Mutating a minibinder against a Desulfitobacterium transcriptional regulator

The target was a transcriptional regulator from Desulfitobacterium, or possibly one domain of it.

Target sequence: MHSSNAEKINEIMEKFRRNRINKKKTGEIPRSELNLLKVIKMNSIEEQGATMSSLSDHLEISKSAVSQMVNHLEDEGYIERLFTKNDRRLVYVRLTVEGEQYMAQRYQKFLQSMTEIFNRMGEKDTEELLRLLEKLYDIVNDKD

Starting binder: SESLLEILDRMHEASSEIFQSDDPAKRKRLLKTLERLAKEAERAAANNDDEEISSDVAIFFLMFAARLGVMLARYVVRKDEEAAAQ

Computed backbone of the complex, before any changes:
């Protein structure tokens, strides 16, 4: 590998980092709230959901910040709060069917966008890119 | 707190300096900075509410480039350490 190739690679990486895609507002929930939905799903105890404290701990943010996001997601119908009869301080949140469907739809929208990009590259070039990325990974991790 | 784009700019500065420097001790110090920034970037990307980066695809490619830069910087520093051990 000559030094000119290293310079070219660095410049290409800079192009990716400076690339900004401006889009009109979509009405989608913020990524922070999507991330909260993912954490709720991962940290739910069976069908009872996750505690507010566990979400605050996992996300490393205040309980008030979690509560604000939970309020918005509840208003959207994506989660619901559950209270126990015996301990009003113990609040669980769980995904609704609509919340699960929203997460799946957002993931499908991402996959469709990625598919459109790689279709324009063409199958042969896409397969070669994937092969070369795996080769680079193996080299830099001493697996070759 | 610092935005995703600001964190990514600082990561670019650190990694570029690693690739351009010929001083292994400086590269090692810069790698520690780069790794701290990478953790901050992962959190910022997961929680990004910045309207300038509203697309999940855009965030994916930004983070792909950042992660690749970190991986290459780690490789450079590891090779420095292997050379020094001989």
């Amino acid at each position: 590998m000559h030094s000119s190739n290293a310079e070219k690679i660095n410049e290409i990486m800079e192009k990716f980092r400076r690339n900004r895609i401006n889009k009109k507002k979509t009405g989608e929930i913020p990524r922070s709230e999507l991330n909260l939905l993912k954490v709720i799903k991962m940290n739910s105890i069976e069908e009872q959901g996750a505690t507010m404290s566990s979400l605050s701990d996992h996300l490393e943010i205040s309980k008030s910040a979690v509560s604000q996001m939970v309020n918005h997601l509840e208003d959207e119908g994506y989660i619901e709060r559950l209270f126990t009869k015996n301990d009003r301080r113990l609040v669980y949140v769980r995904l609704t069917v609509e919340g699960e469907q929203y997460m799946a739809q957002r993931y499908q929208k991402f996959l469709q966008s990625m598919t459109e990009i790689f279709n324009r590259m063409g199958e042969k070039d896409t397969e070669e890119l994937l092969r070369l990325l795996e080769k680079l990974y193996d080299i830099v991790n001493d697996k070759d | 707190s610092e935005s995703l784009l600001e964190i990514l700019d600082r990561m670019h500065e650190a990694s570029s300096e690693i690739f351009q420097s010929d001083d292994p001790a400086k590269r090692k110090r810069l790698l520690k900075t780069l790794e701290r920034l990478a953790k901050e970037a992962e959190r910022a990307a997961a929680n990004n509410d910045d309207e300038e980066i509203s697309s999940d695809v855009a965030i994916f490619f930004l983070m792909f480039a950042a992660r690749l830069g970190v991986m290459l910087a780690r490789y450079v520093v590891r090779k420095d350490e292997e050379a020094a051990a001989q």

Every structure and binding outcome here came from computer prediction, not from measurement.

Trial 1 made F19N+L62F+R78W in the starting binder, the first template. F19 had grazed target N10, L62 had rested on target R17, and R78 had bonded to target V140 and D142. The variant was predicted to bind more weakly. F62 spread across target F16, R17 and N19, and W78 met target K143, but salt bridges to target D142 and R20 disappeared, which may have outweighed the added packing.

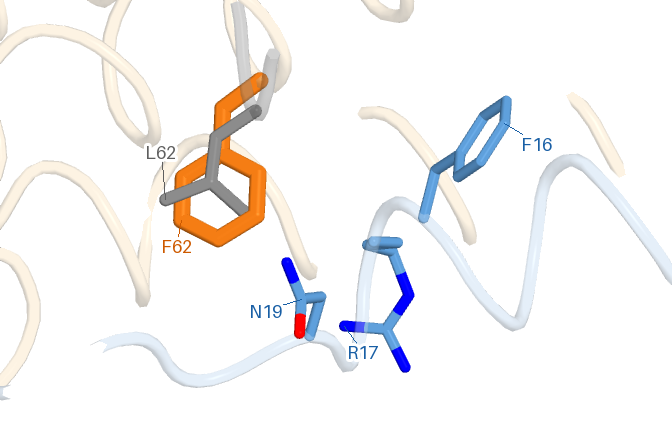
L62F beside target F16, R17 and N19, with the old side chain gray, the new one orange and target residues blue. Throughout, dashed lines are the polar contacts of just the one model drawn; some don't hold up in repeat predictions, and the text doesn't count them.

Trial 2 tried F60H+F64Y+E82K, all in the third helix. F60 had packed against target F110 and M114, F64 against target L133, and E82 had sat near target D142. Predicted binding was far weaker. With no reliable pose there were no new contacts to read, though polar groups plausibly suited this hydrophobic patch poorly.

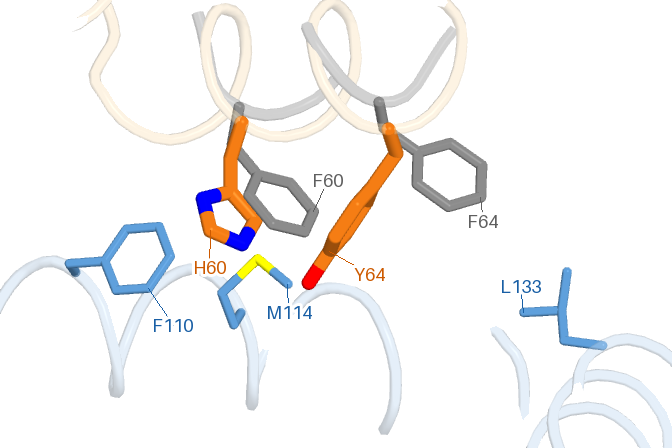
F60H+F64Y with target F110, M114 and L133.

Trial 3 combined E52D+I59A+E82Q. E52 had paired with target R20, I59 had leaned on target R31, and E82 had faced the like charge of target D142. Predicted binding hardly moved, so the template stayed. The shorter D52 and A59 kept their partners, and removing the repulsion at position 82 brought no evident benefit.

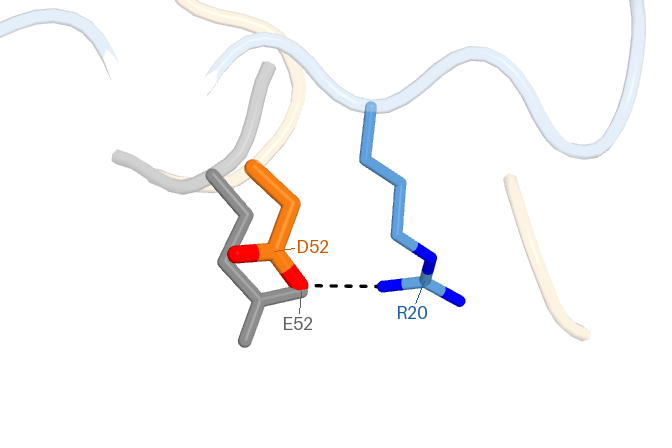
E52D next to target R20.

In trial 4, A45E+F60K replaced an alanine whose backbone bonded to target R31 and the ring lying on target F110 and M114. The design was predicted to bind more weakly. E45 lost that bond, and K60 held only target F110. Burying a charge was a likely cost, although neither mutation was tested alone.

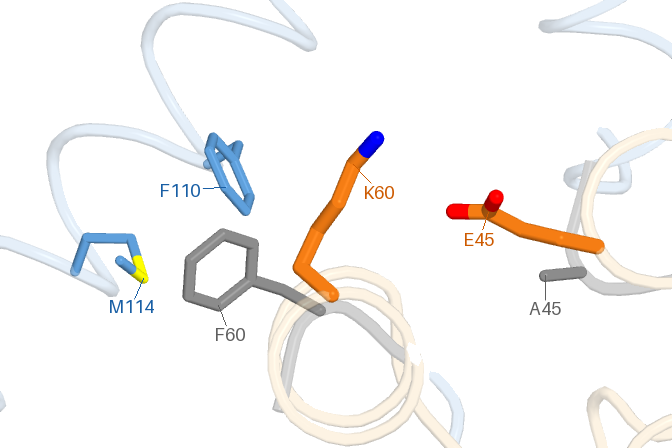
A45E+F60K, shown with target F110 and M114.

Trial 5 introduced S15K+A65M. S15, in the first helix, had lacked a steady partner, while A65, in the third, had barely reached target M13 and F16. This pair was predicted to bind more tightly and entered the template. K15 hydrogen-bonded to target N10 and lay against target M13, while M65 packed onto target M13 and F16. Either longer side chain may have helped by filling unused space.

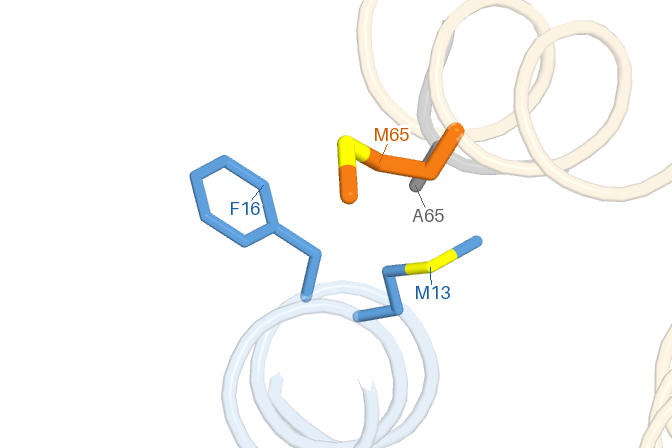
A65M beside target M13 and F16.

Trial 6 made K15R+F61Y+L62F. K15 had engaged target N10 and M13, F61 target F16 and M114, and L62 target R17. Weaker binding was predicted. R15 kept the lysine's contacts, but Y61 and binder V57 lost target M114, and F62 only skimmed the surface. The bulkier side chains may have disturbed the seating of the third helix.

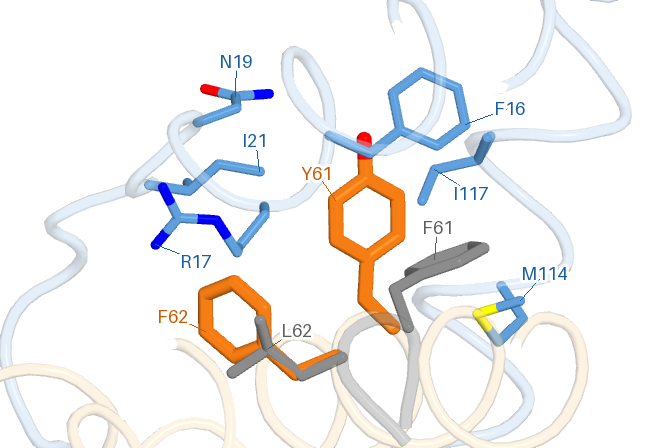
F61Y+L62F among target F16, R17, N19 and M114.

Trial 7 tested R78K alone. The arginine had a hydrogen bond to the backbone of target V140 and a salt bridge to target D142. The variant was predicted to bind about as tightly and was not kept. Lysine preserved only the bridge, suggesting that the hydrogen bond mattered little.

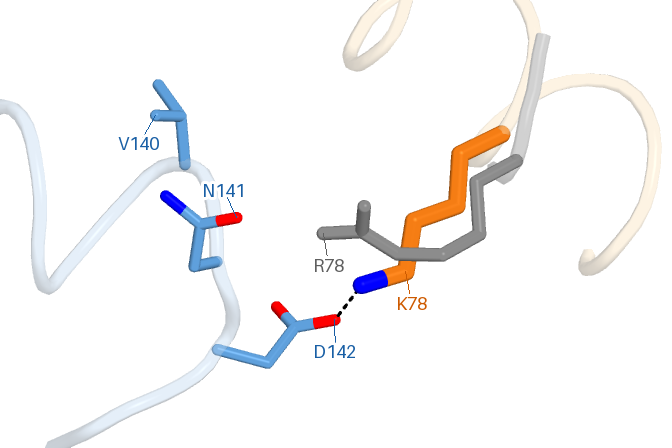
R78K near target V140, N141 and D142.

Trial 8 applied D56I+L62E. D56 had formed salt bridges with target R31 and R106, and L62 had touched target R17. The result was predicted to bind far more weakly, and no dependable binding pose emerged. Isoleucine could not have kept those bridges, and glutamate may have been repelled by nearby backbone oxygens, but the effects could not be separated.

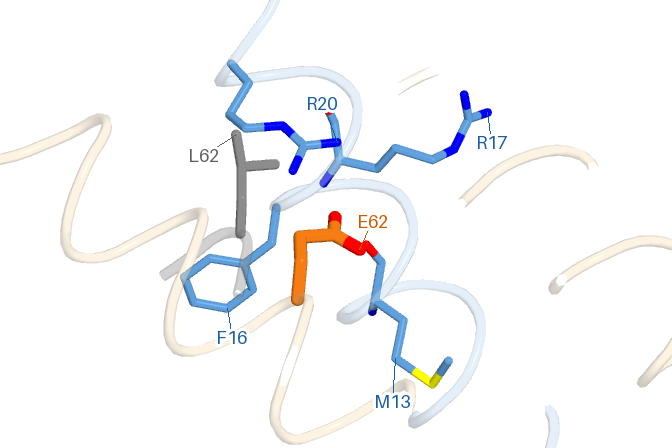
L62E with target M13, F16, R17 and R20.

Trial 9 brought in D9S+A46F+F61E. D9 had paired with target R17, A46 had brushed target R31, S32 and N35, and F61 had packed on target F16 and M114. Predicted binding was about level, leaving the template in place. S9 and E61 made only faint contact, while F46 settled onto target N35 and L59, so gains may have offset losses.

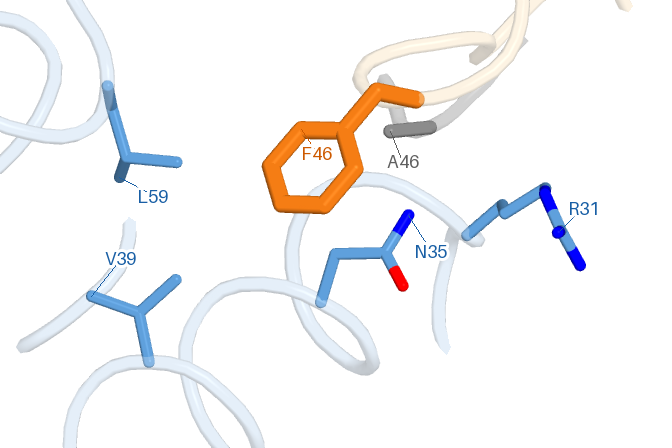
A46F among target R31, N35, V39 and L59.

Trial 10 made S55D in the loop before the third helix, where serine had lightly touched target N22 and K25. Tighter binding was predicted, and D55 was carried forward. It only grazed target I21 and K23, although binder A58 gained packing on target I21. The contacts explained little, but attraction to this lysine-rich stretch of the target was a plausible cause.

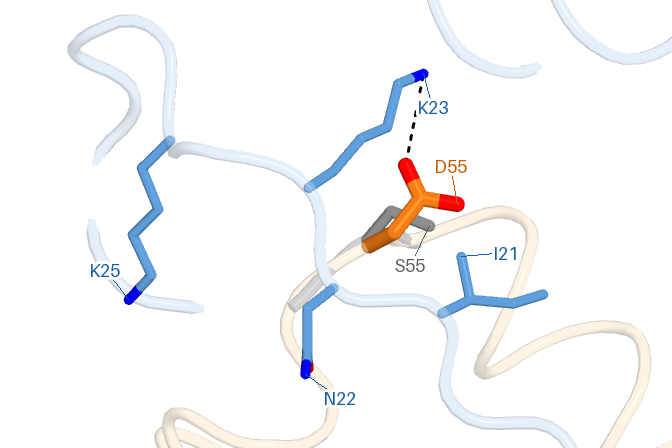
S55D beside target I21, N22, K23 and K25.

Trial 11 tested A45Q in the second helix, where the alanine's backbone had bonded to target R31. Predicted binding was essentially unchanged, and the mutation was dropped. Glutamine added a side-chain hydrogen bond to the same arginine, perhaps merely replacing one to water.

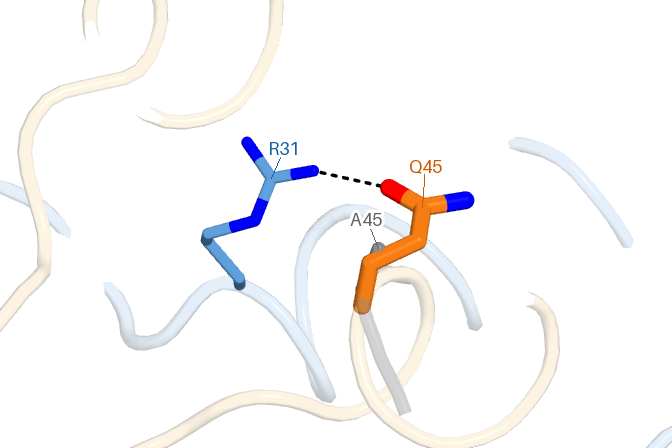
A45Q next to target R31.

In trial 12, K15R+G69D altered the lysine on target N10 and M13 and a glycine just within reach of target M13. The pair was predicted to bind more weakly. R15 kept the hydrogen bond but lost its packing, and binder F61 came off target F16. D69 may also have placed a charge too near hydrophobic target M13.

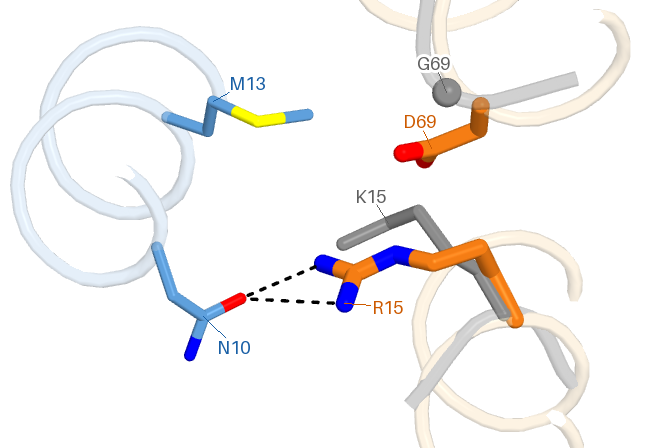
K15R+G69D with target N10 and M13.

Trial 13 made L5F at a first-helix position with no lasting target contact. The design was predicted to bind much like the template and was set aside. F5 reached target R20 while binder A58 slipped off target I21, possibly an even trade.

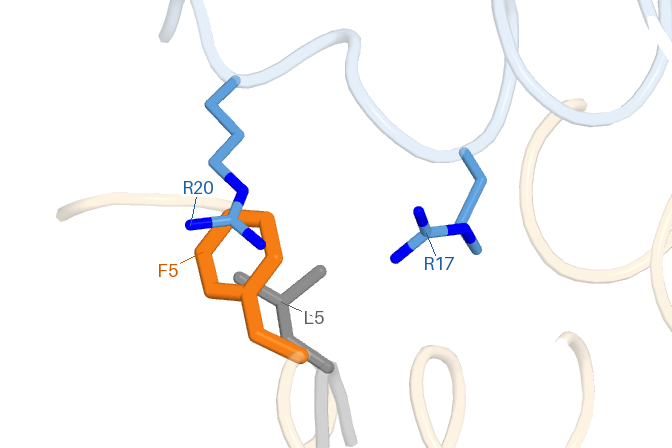
L5F near target R17 and R20.

Trial 14 combined E51V+E52D+A58N. Both glutamates had made glancing contact around target N22, and A58 had rested on target I21. Predicted binding held steady, so none was retained. V51 had no steady partner, and D52 and N58 only brushed the target loop around R20, apparently adding little.

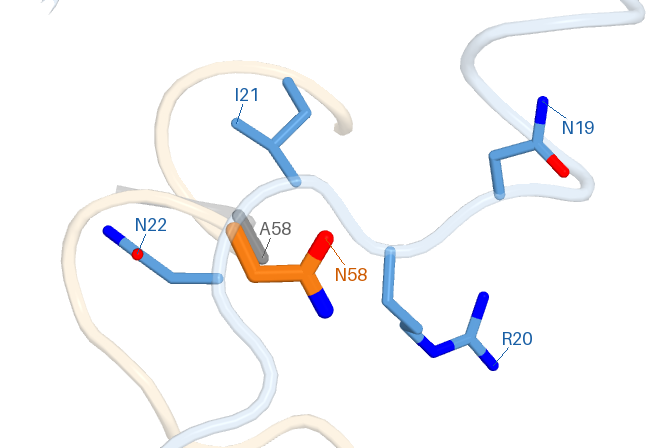
A58N beside target N19, R20, I21 and N22.

Trial 15 tried K15F+F19E+D49S. K15 had bonded to target N10, F19 had grazed it, and D49 had hydrogen-bonded to target R31 and S32. The prediction was for weaker binding. E19 found target A6 and E7, but F15 merely packed on target N10 and S49 lost the aspartate's bonds. Those polar losses may have outweighed the gains.

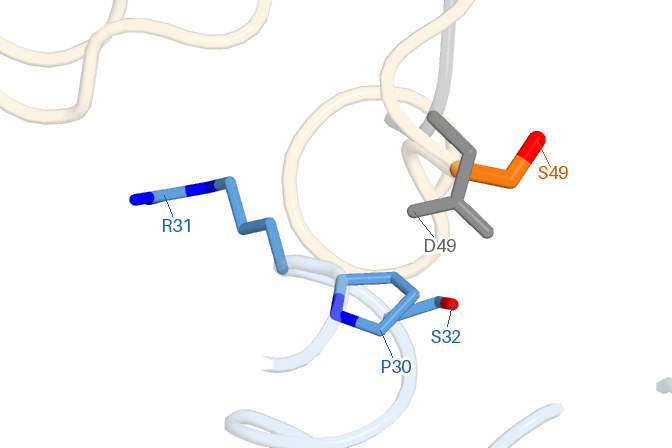
D49S with target P30, R31 and S32.

Trial 16 introduced S54D+A58N+L62K. S54 had bonded to the backbone of target K23, A58 had touched target I21, and L62 target R17. This variant was predicted to bind more tightly and became the template. D54 lay against target R31, N58 hydrogen-bonded to target N19, and K62 bonded to the backbone of target F16, R17 and N19. Lysine plausibly suited the exposed carbonyls at that helix end, though no mutation could be credited alone.

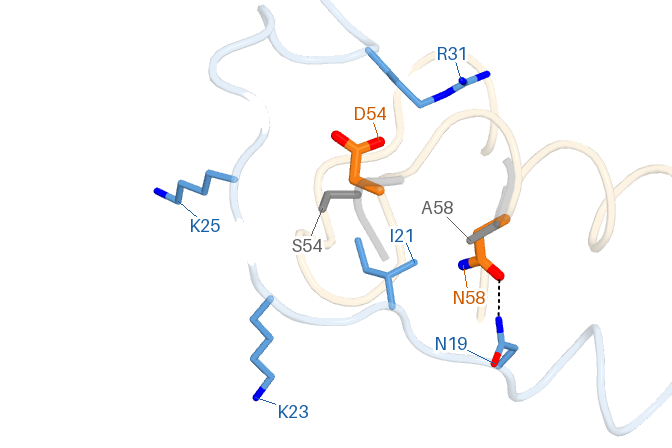
S54D+A58N among target N19, I21, K23 and R31.

Trial 17 made R78M, replacing the arginine that held target V140 and D142. Predicted binding stayed about the same, and R78 was retained. Methionine barely reached target V140, and binder K79 also lost its bridge to target D142, suggesting that these charge pairs were dispensable.

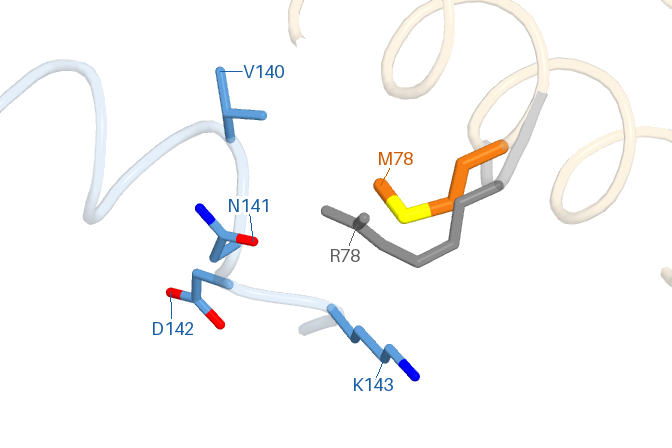
R78M near target V140, N141, D142 and K143.

The best design came from trial 16. It carried S15K+S54D+S55D+A58N+L62K+A65M and was predicted to bind far more tightly than the start.

Final binder: SESLLEILDRMHEAKSEIFQSDDPAKRKRLLKTLERLAKEAERAAANNDDEEIDDDVNIFFKMFMARLGVMLARYVVRKDEEAAAQ

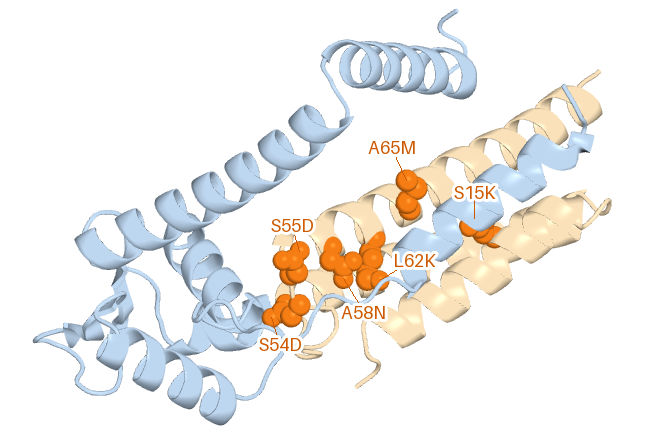
The final complex, with the target pale blue, the binder pale orange and side chains that differ from the start as orange spheres.

The predictions favored a hydrophobic face on the binder's third helix: V57, F60 and F61 around target F110, M114 and F16, F64 on target L133, and M65 on target M13 and F16. Around that face they favored hydrogen-bond donors, with K15 at target N10, N58 at target N19 and K62 at the neighboring helix end. They also favored aspartates at binder positions 54 to 56, near target K23, R31 and R106. Of the gains, only S55D was isolated.

Binder position 78 tolerated lysine or methionine, and extra contacts from Q45 or F5 brought no predicted gain. The changes to avoid, all inferred from combined mutations, were polar or charged side chains at binder position 60, phenylalanine or glutamate at 62, arginine or phenylalanine at 15, and removal of the aspartates at 49 or 56.